# An antibody Fv against a HicB-like antitoxin protein

The target was a *Sulfobacillus* protein containing a HicB-like antitoxin domain, of the kind found in bacterial toxin-antitoxin systems.

Target sequence: MARYTVIVEKGDGEYFAYVPALPGCTSAGKTPGEALDQIIEAINLTIVYLAEHQIPIPDRVETIAEVEVN

The site spanned helix, strands and loops. Its helical face ran from the polar residues E34, D37, Q38 and E41 to a more hydrophobic stretch at A42, L45, T46 and Y49. The strands contributed acidic E9 and E14, aromatic F16 and Y18, and the small residues from T26 to G29, while loops supplied D12, P23, G24 and K30.

The binder was an antibody Fv, a pair of heavy-chain and light-chain variable domains, each with three complementarity-determining regions (CDRs).

Starting design: VH: QVQLVQSGAEVKKPGASVKVSCKASGYTYTVGFTHWVRQAPGQGLEWMGRINPKFDDIKYAPRLQDRVTMTRDTSTSTVYMELSSLRSEDTAVYYCARGFFIGFSPEYWGQGTTVTVSS VL: DVVMTQSPLSLPVTLGQPASISCKSSQSLDSPYAQTQLNWFQQRPGQSPRRLIYEVSNRDSGVPDRFSGSGSGTDFTLKISRVEAEDVGVYYCMQGLRFTLTFGQGTRLEIK

Folding the sequences together gives this model.
């Protein structure tokens, strides 16, 4: 069982999800929930693809932080 | 293996409608988007829109949004594209296409459906 | 709306010589979080498009290594190191930002 950090952004009236640890693994939806549902399936397909092609599965992101800058 | 099979060629008169089907096999039909792309004779490729068949989530190309309708039938793993108020300039080959992953470029293309609009 | 501009539109090439096709986008395709969705397709007469290159530089399975892609930002290039007779066709670049596809006008490659 693995956990992946997902970032959801809004644009053009849609929501876009992407996975920092898995470049190219993205999804879209009319709601954040639809985008998140699709990214879960995209992650699973990506992991199967990487395993089938003997490509190392990247380390997942452990933390997201916010920092203040001047 | 992923396969997209489209319905056969159509000949239509101006003002009619055409509905093209695209049946998916060999993988999860409801993950990601099916795109529709057309190509007029001797011309380049034009994106018409996309549908996520799981959520019936659709986006049309702005130039076509008033005339194009996309639908799906989950029980047959099929998506449809319907173009209404046909004009002679809609004569083209119509393709459906899908990527292997959500968000990836279309790797798999249907064989194309020729639609001829003539008076 | 992203506009993709290819050059040249017609590319006559001598067998065995290199070929190069340029594709320029009206806005940057760079992303700090995702792979750049710039792709190259080959279309032989009477056939469906075939993807050659995805995400700028990755060859699809079965695509000969004489094909290579490169670029970033707004400027991208497809190169064929040694053109063969089977390479005749029309080549398209395509961007897929936010799952909205936009194609270049196409480059017709012919053997002269």
């Amino acid at each position: 069982m693995a956990r992946y950090t997902v970032i959801v952004e809004k644009g053009d009236g849609e929501y876009f999800a992407y996975v920092p640890a898995l470049p190219g693994c993205t999804s879209a939806g009319k709601t954040p929930g639809e985008a998140l549902d699709q990214i879960i399936e995209a992650i699973n397909l990506t992991i199967v693809y990487l395993a089938e092609h003997q490509i190392p599965i990247p380390d997942r992101v452990e933390t997201i932080a916010e920092v203040e800058v001047n | 293996q992923v396969q997209l099979v489209q319905s056969g060629a159509e000949v239509k008169k101006p003002g009619a409608s055409v509905k093209v089907s695209c049946k998916a096999s060999g993988y999860t039909y409801t993950v990601g988007f099916t795109h529709w792309v057309r190509q007029a004779p001797g011309q380049g490729l034009e994106w018409m829109g996309r549908i996520n068949p799981k959520f019936d989530d659709i986006k049309y190309a702005p130039r076509l949004q008033d005339r194009v309708t996309m639908t799906r039938d989950t029980s047959t793993s099929t998506v449809y594209m319907e173009l209404s108020s046909l004009r002679s300039e809609d004569t083209a080959v119509y393709y459906c296409a899908r990527g292997f992953f959500i968000g990836f470029s279309p790797e798999y293309w249907g064989q194309g459906t020729t639609v001829t609009v003539s008076s | 709306d992203v506009v993709m501009t290819q050059s040249p539109l017609s590319l006559p090439v001598t067998l065995g010589q290199p070929a190069s096709i340029s594709c320029k986008s009206s806005q940057s395709l760079d992303s700090p979080y995702a792979q750049t969705q710039l792709n190259w397709f080959q279309q032989r007469p009477g056939q469906s498009p075939r993807r050659l290159i995805y995400e700028v530089s990755n060859r699809d399975s079965g695509v000969p290594d004489r094909f290579s892609g490169s670029g970033s930002g707004t400027d991208f290039t497809l190169k064929i190191s040694r053109v063969e007779a089977e390479d005749v066709g029309v080549y398209y670049c395509m961007q897929g930002l936010r799952f909205t596809l936009t194609f270049g006008q196409g480059t017709r490659l012919e053997i002269k």

Residues are numbered sequentially along each chain, not by an antibody numbering scheme. All structures and binding effects described here were predicted by computation, and none was measured. Each variant was made from the best design so far, called the current lead, and compared with it.

## CDR contacts across the helix and strands

The heavy-chain N52->E variant was predicted to bind the target far worse than the starting design. In CDR-H2, N52 had formed a hydrogen bond with target Q38. The variant could not be placed reliably on the target, so its contacts were unknown. Glutamate is longer than asparagine and lacks its hydrogen-bond donor, and its charge probably suited the acidic helix poorly. N52 was retained.

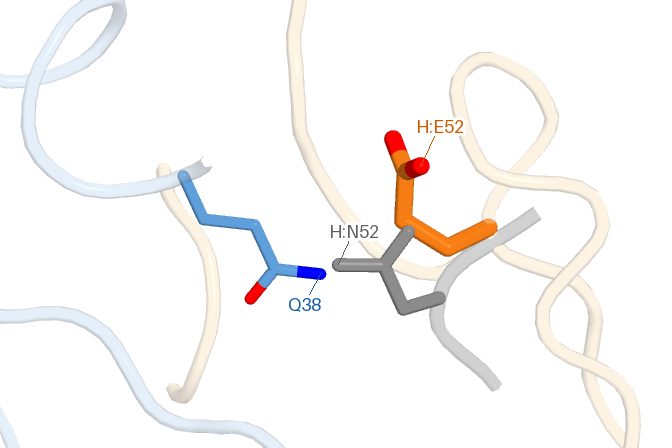
Heavy-chain N52->E beside target Q38, with the old side chain in gray, the new one in orange and the target's residues in blue. Each close-up shows one of several predicted models, with close polar atoms joined by dashes; the text goes by what most predictions agree on, which may be fewer bonds.

Introducing heavy-chain F100->P into the binder decreased its predicted affinity. F100, in CDR-H3, had rested against target Y49, and the proline variant gave no dependable model of the complex. Proline both removes the aromatic ring and restricts the backbone, and either change may have mattered in this background. The starting design remained the current lead.

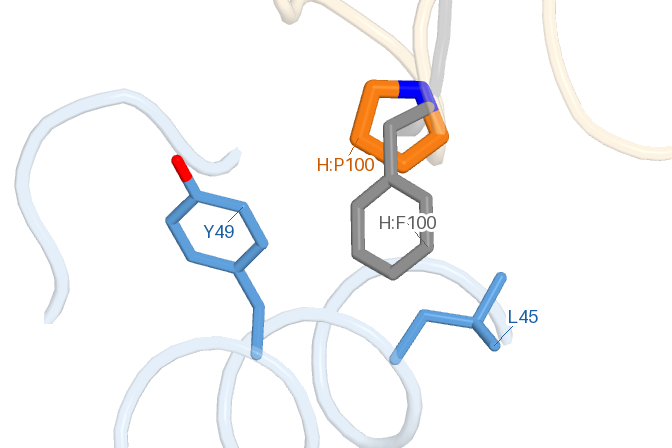
Heavy-chain F100->P with target L45 and Y49.

The binder was next altered by light-chain Y33->V, and its modelled grip stayed about as it was. In CDR-L1, tyrosine had lain against target Y18, whereas valine touched both I7 and Y18. A smaller hydrophobic side chain apparently served this patch as well as a ring did. The mutation was not kept.

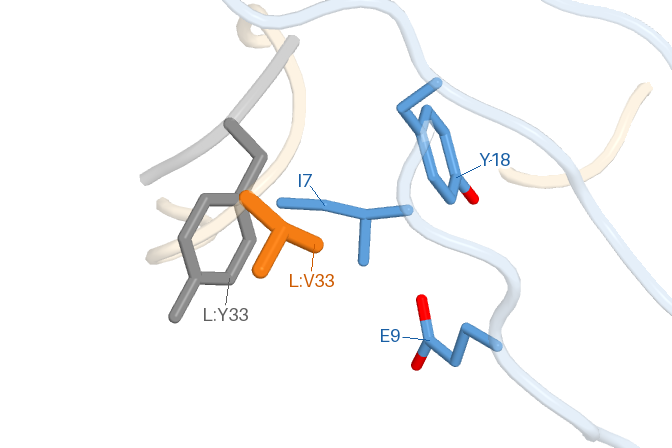
Light-chain Y33->V with target I7, E9 and Y18.

Consider heavy-chain D57->E, which hurt predicted binding severely. D57, in CDR-H2, had contacted target K30 while lying close to the like charges of target E14 and E34. No trustworthy binding arrangement emerged for the variant. Glutamate keeps the charge but adds a methylene group, which may have crowded the site or carried the carboxylate nearer those acids. D57 stayed.

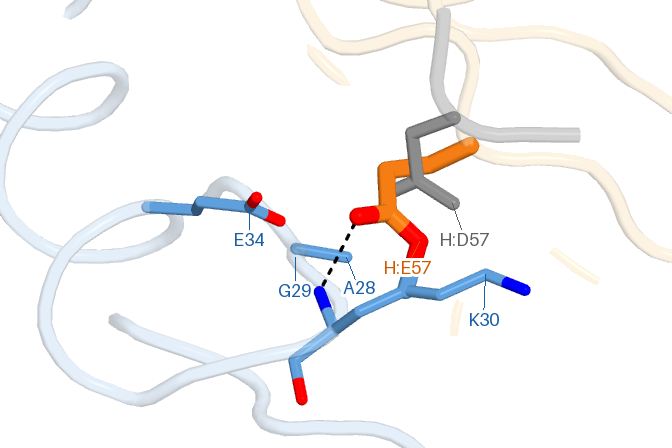
Heavy-chain D57->E with target A28, G29, K30 and E34.

## CDR-H2, CDR-L1 and CDR-H1

Adding heavy-chain F55->Y was predicted to make binding tighter. The CDR-H2 phenylalanine had lain across target E34, D37 and Q38. Tyrosine preserved the packing against E34 and Q38 and formed a hydrogen bond to D37. The likely advantage was its hydroxyl group, which offers a donor to an acidic surface without sacrificing the ring. This variant became the current lead.

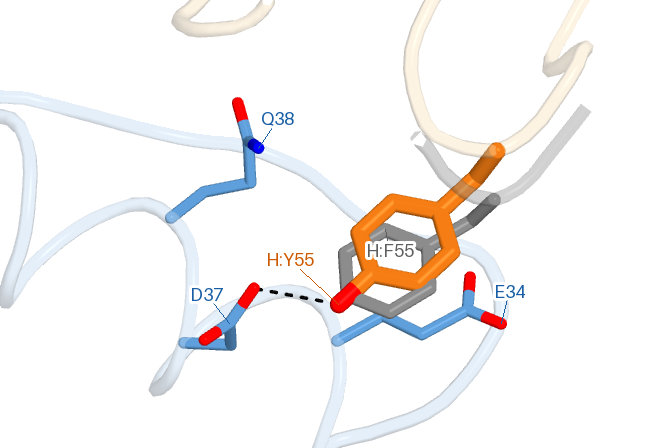
Heavy-chain F55->Y with target E34, D37 and Q38.

The light-chain Q35->A variant bound the target better in the predictions. In CDR-L1, glutamine had touched target P23. Alanine kept that contact and added a hydrogen bond between its own backbone and that of P23, suggesting that the smaller side chain let the two loops settle closer together. Although heavy-chain D57 also came near the like charge of target E34, the mutation was carried forward alongside heavy-chain Y55.

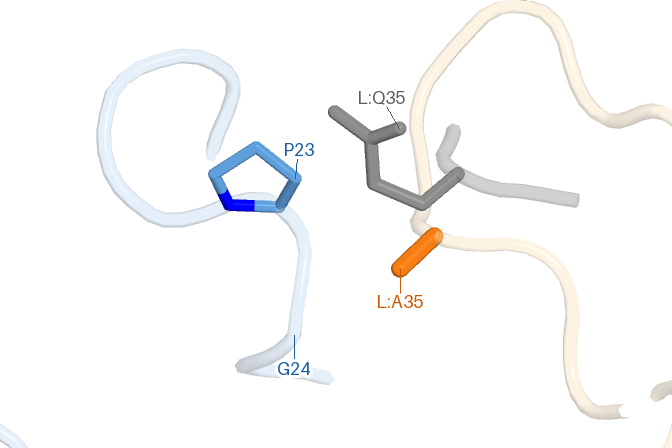
Light-chain Q35->A with target P23 and G24.

Introducing heavy-chain F33->N greatly decreased the computed affinity. The CDR-H1 phenylalanine had covered target A28, whereas asparagine made no lasting contact with the target. Elsewhere, heavy-chain F101 lost its contact with target T46, and heavy-chain D57 moved away from target E14. A residue as small as alanine leaves room for a large nonpolar partner, and the short, polar asparagine probably could not fill it. F33 was retained.

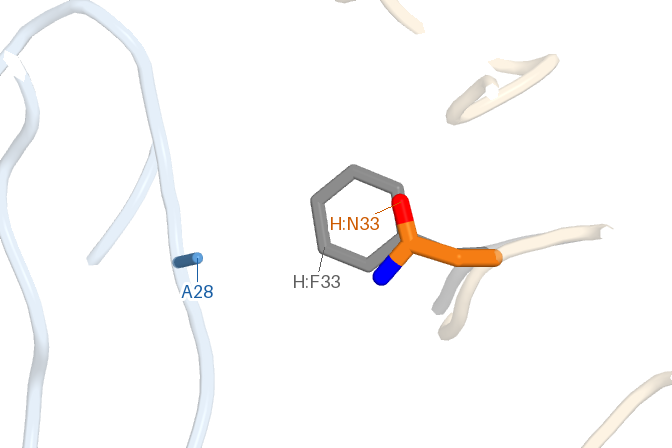
Heavy-chain F33->N with target A28.

## CDR-H3 and CDR-H2

The current lead was then altered by heavy-chain F100->P, the mutation tried earlier on the starting design. This time the predicted grip was essentially unchanged. Here F100 only grazed target L45, and proline did the same. Two other heavy-chain contacts disappeared, the K54 salt bridge to target E41 and the F104 contact with target T26. The ring no longer rested on target Y49 in this background, which may explain why replacing it cost less than before. The mutation was not adopted.

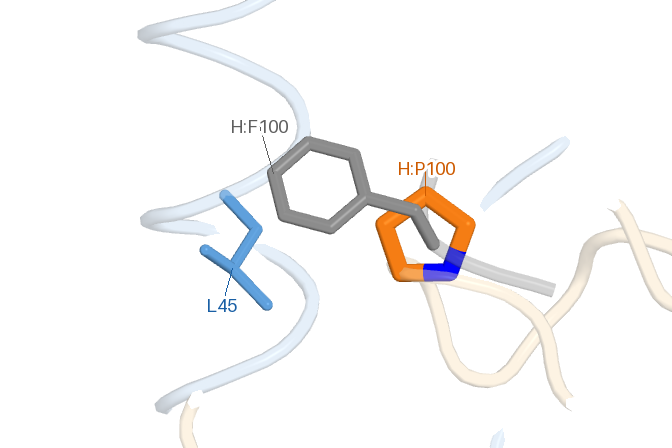
Heavy-chain F100->P with target L45.

Consider the neighbouring mutation, heavy-chain F101->P, which helped predicted binding. Phenylalanine had contacted target T46 and Y49, while proline touched only Y49. Heavy-chain F104 gained a contact with target A42, and heavy-chain K54 lost its salt bridge to target E41. These exchanges did not clearly explain the gain, although proline may have held CDR-H3 in a shape that suited the helix. The variant became the current lead.

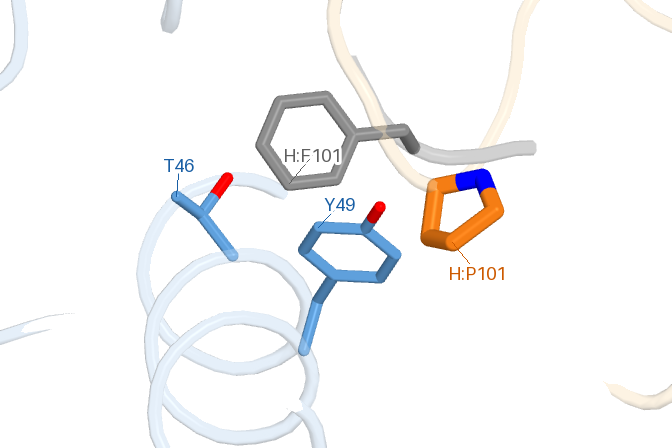
Heavy-chain F101->P with target T46 and Y49.

Adding heavy-chain D57->Q made the modelled binding weaker. Glutamine replaced the like-charge pairing with target E14 by a hydrogen bond, and it touched target G29 as well as K30. However, other heavy-chain contacts were lost: the T30 backbone hydrogen bond to target Q38, the Y55 packing against target D37 and the K59 salt bridge to target E14. Since glutamate had also fared poorly, this position seemed to prefer a short side chain whatever the charge. D57 was kept.

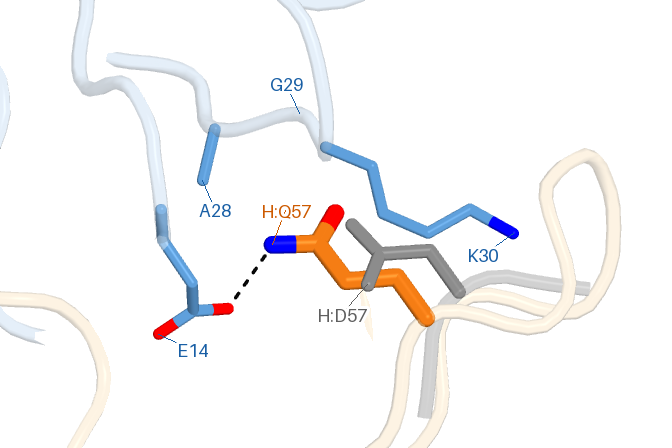
Heavy-chain D57->Q with target E14, A28, G29 and K30.

The heavy-chain I102->T variant was predicted to bind about as well as the current lead. In CDR-H3, isoleucine had leaned on target Y49, whereas the smaller, more polar threonine only brushed target G24 and T46. The isoleucine contact therefore appeared to contribute little. The current lead was unchanged.

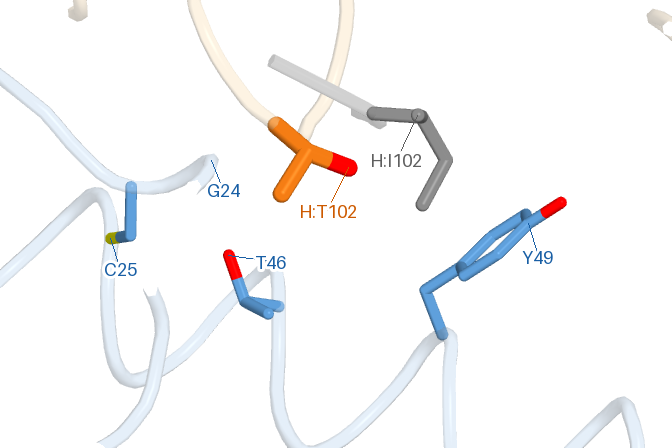
Heavy-chain I102->T with target G24, C25, T46 and Y49.

## CDR-L3 on the strands

Introducing light-chain R98->T sharply decreased the predicted affinity. Arginine had formed salt bridges with target E9 and D12 while lying against F16, and threonine retained only the F16 contact. Heavy-chain K59 picked up a salt bridge to target D12, and heavy-chain F104 left target A42. The acidic pair probably needed a long, positively charged partner, a role that K59 did not adequately take over. R98 stayed.

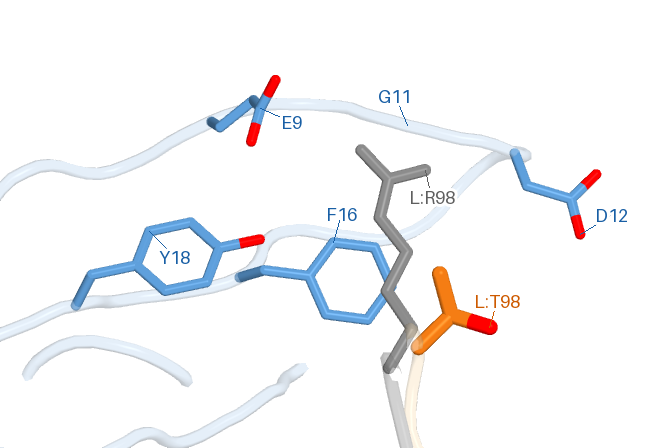
Light-chain R98->T with target E9, G11, D12, F16 and Y18.

When the binder was altered by light-chain F99->G, its computed grip loosened. The ring had spanned target F16, T26, S27 and A28, but glycine held no persistent contact. The heavy chain also adjusted: I102 met target G24, G103 formed a backbone hydrogen bond with that residue, and F104 moved from target A42 to S27. Its Y55 and P101 lost their packing against target Q38 and Y49, respectively. The new contacts apparently could not replace a broad ring on the strands, and F99 was retained.

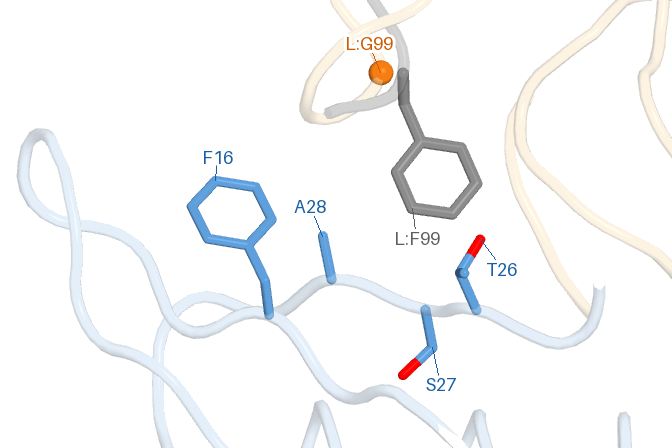
Light-chain F99->G with target F16, T26, S27 and A28.

## The helical face and the acidic patches

Consider heavy-chain T28->V, which made no appreciable difference to predicted binding. In CDR-H1, threonine had made only glancing contact with target L45, and valine, similar in shape but nonpolar, packed against it. Although chemically well matched, this contact was perhaps too peripheral to matter. The mutation was not carried forward.

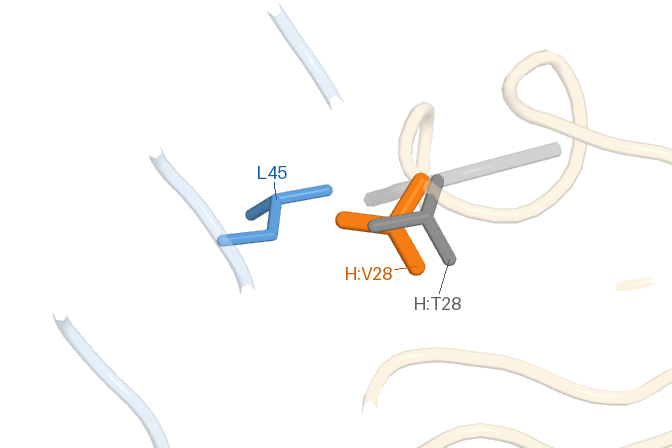
Heavy-chain T28->V with target L45.

Adding heavy-chain Y55->G was predicted to make binding much weaker. Tyrosine had covered target E34, D37 and Q38 and formed a hydrogen bond to D37, and without it the binder's placement became uncertain. Together with the phenylalanine comparison, this suggested that the ring provided important packing and the hydroxyl added to it. Glycine may also have made CDR-H2 more flexible. Y55 was kept.

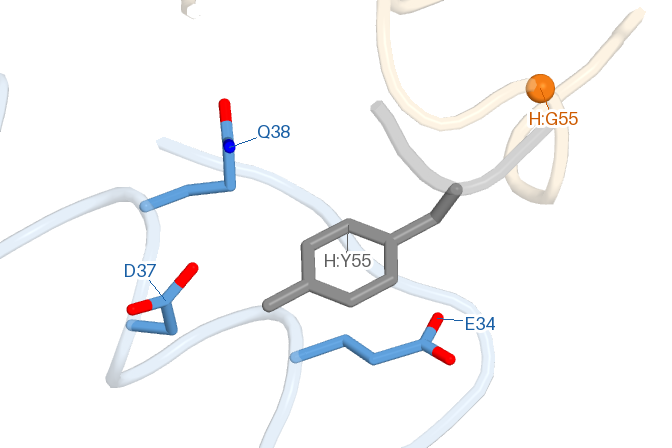
Heavy-chain Y55->G, laid onto the earlier design's pose, with target E34, D37 and Q38.

The light-chain R98->W variant bound the target worse in the predictions. Tryptophan lay against target E9, G11, D12 and F16 but could not reproduce arginine's salt bridges to E9 and D12. Heavy-chain K59 switched its salt bridge from target E14 to D12. The broad ring may have softened the loss relative to threonine, but bulk seemed no substitute for positive charge. The current lead kept R98.

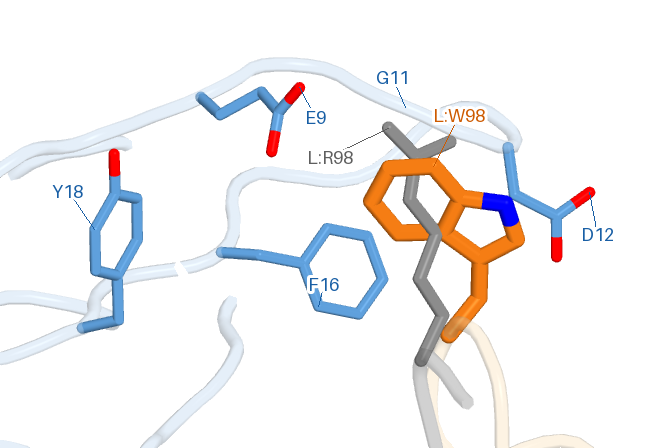
Light-chain R98->W with target E9, G11, D12, F16 and Y18.

## The interface as a whole

The best design combined heavy-chain F55->Y/F101->P with light-chain Q35->A. It was predicted to bind far better than the starting design, and its interface was modelled with moderate confidence.

Final design: VH: QVQLVQSGAEVKKPGASVKVSCKASGYTYTVGFTHWVRQAPGQGLEWMGRINPKYDDIKYAPRLQDRVTMTRDTSTSTVYMELSSLRSEDTAVYYCARGFPIGFSPEYWGQGTTVTVSS VL: DVVMTQSPLSLPVTLGQPASISCKSSQSLDSPYAATQLNWFQQRPGQSPRRLIYEVSNRDSGVPDRFSGSGSGTDFTLKISRVEAEDVGVYYCMQGLRFTLTFGQGTRLEIK

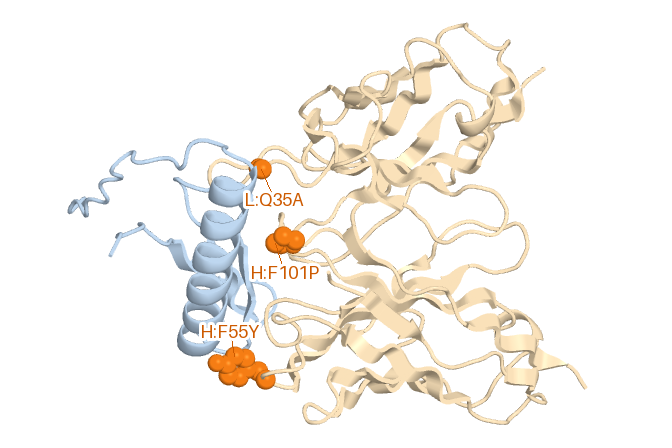
The whole final complex, with the target in pale blue, the binder in pale orange and the side chains that differ from the start as orange spheres.

On the polar part of the target helix, the predictions favored an aromatic hydrogen-bond donor at heavy-chain position 55, facing D37, and a neutral amide at heavy-chain position 52, facing Q38. On the strands they favored large nonpolar rings, heavy-chain F33 and light-chain F99, around target A28, with the positive charge of light-chain R98 reaching target E9 and D12. Small or constrained residues were preferred where backbone fit probably mattered, namely light-chain A35 beside target P23 and heavy-chain P101 beside target Y49.

Light-chain position 33 and heavy-chain positions 28 and 102 tolerated the substitutions tried, while the effect of proline at heavy-chain position 100 depended on the background. The predictions argued against placing glutamate at heavy-chain position 52, lengthening heavy-chain D57, removing the charge of light-chain R98, or stripping the rings from heavy-chain F33, heavy-chain Y55 and light-chain F99.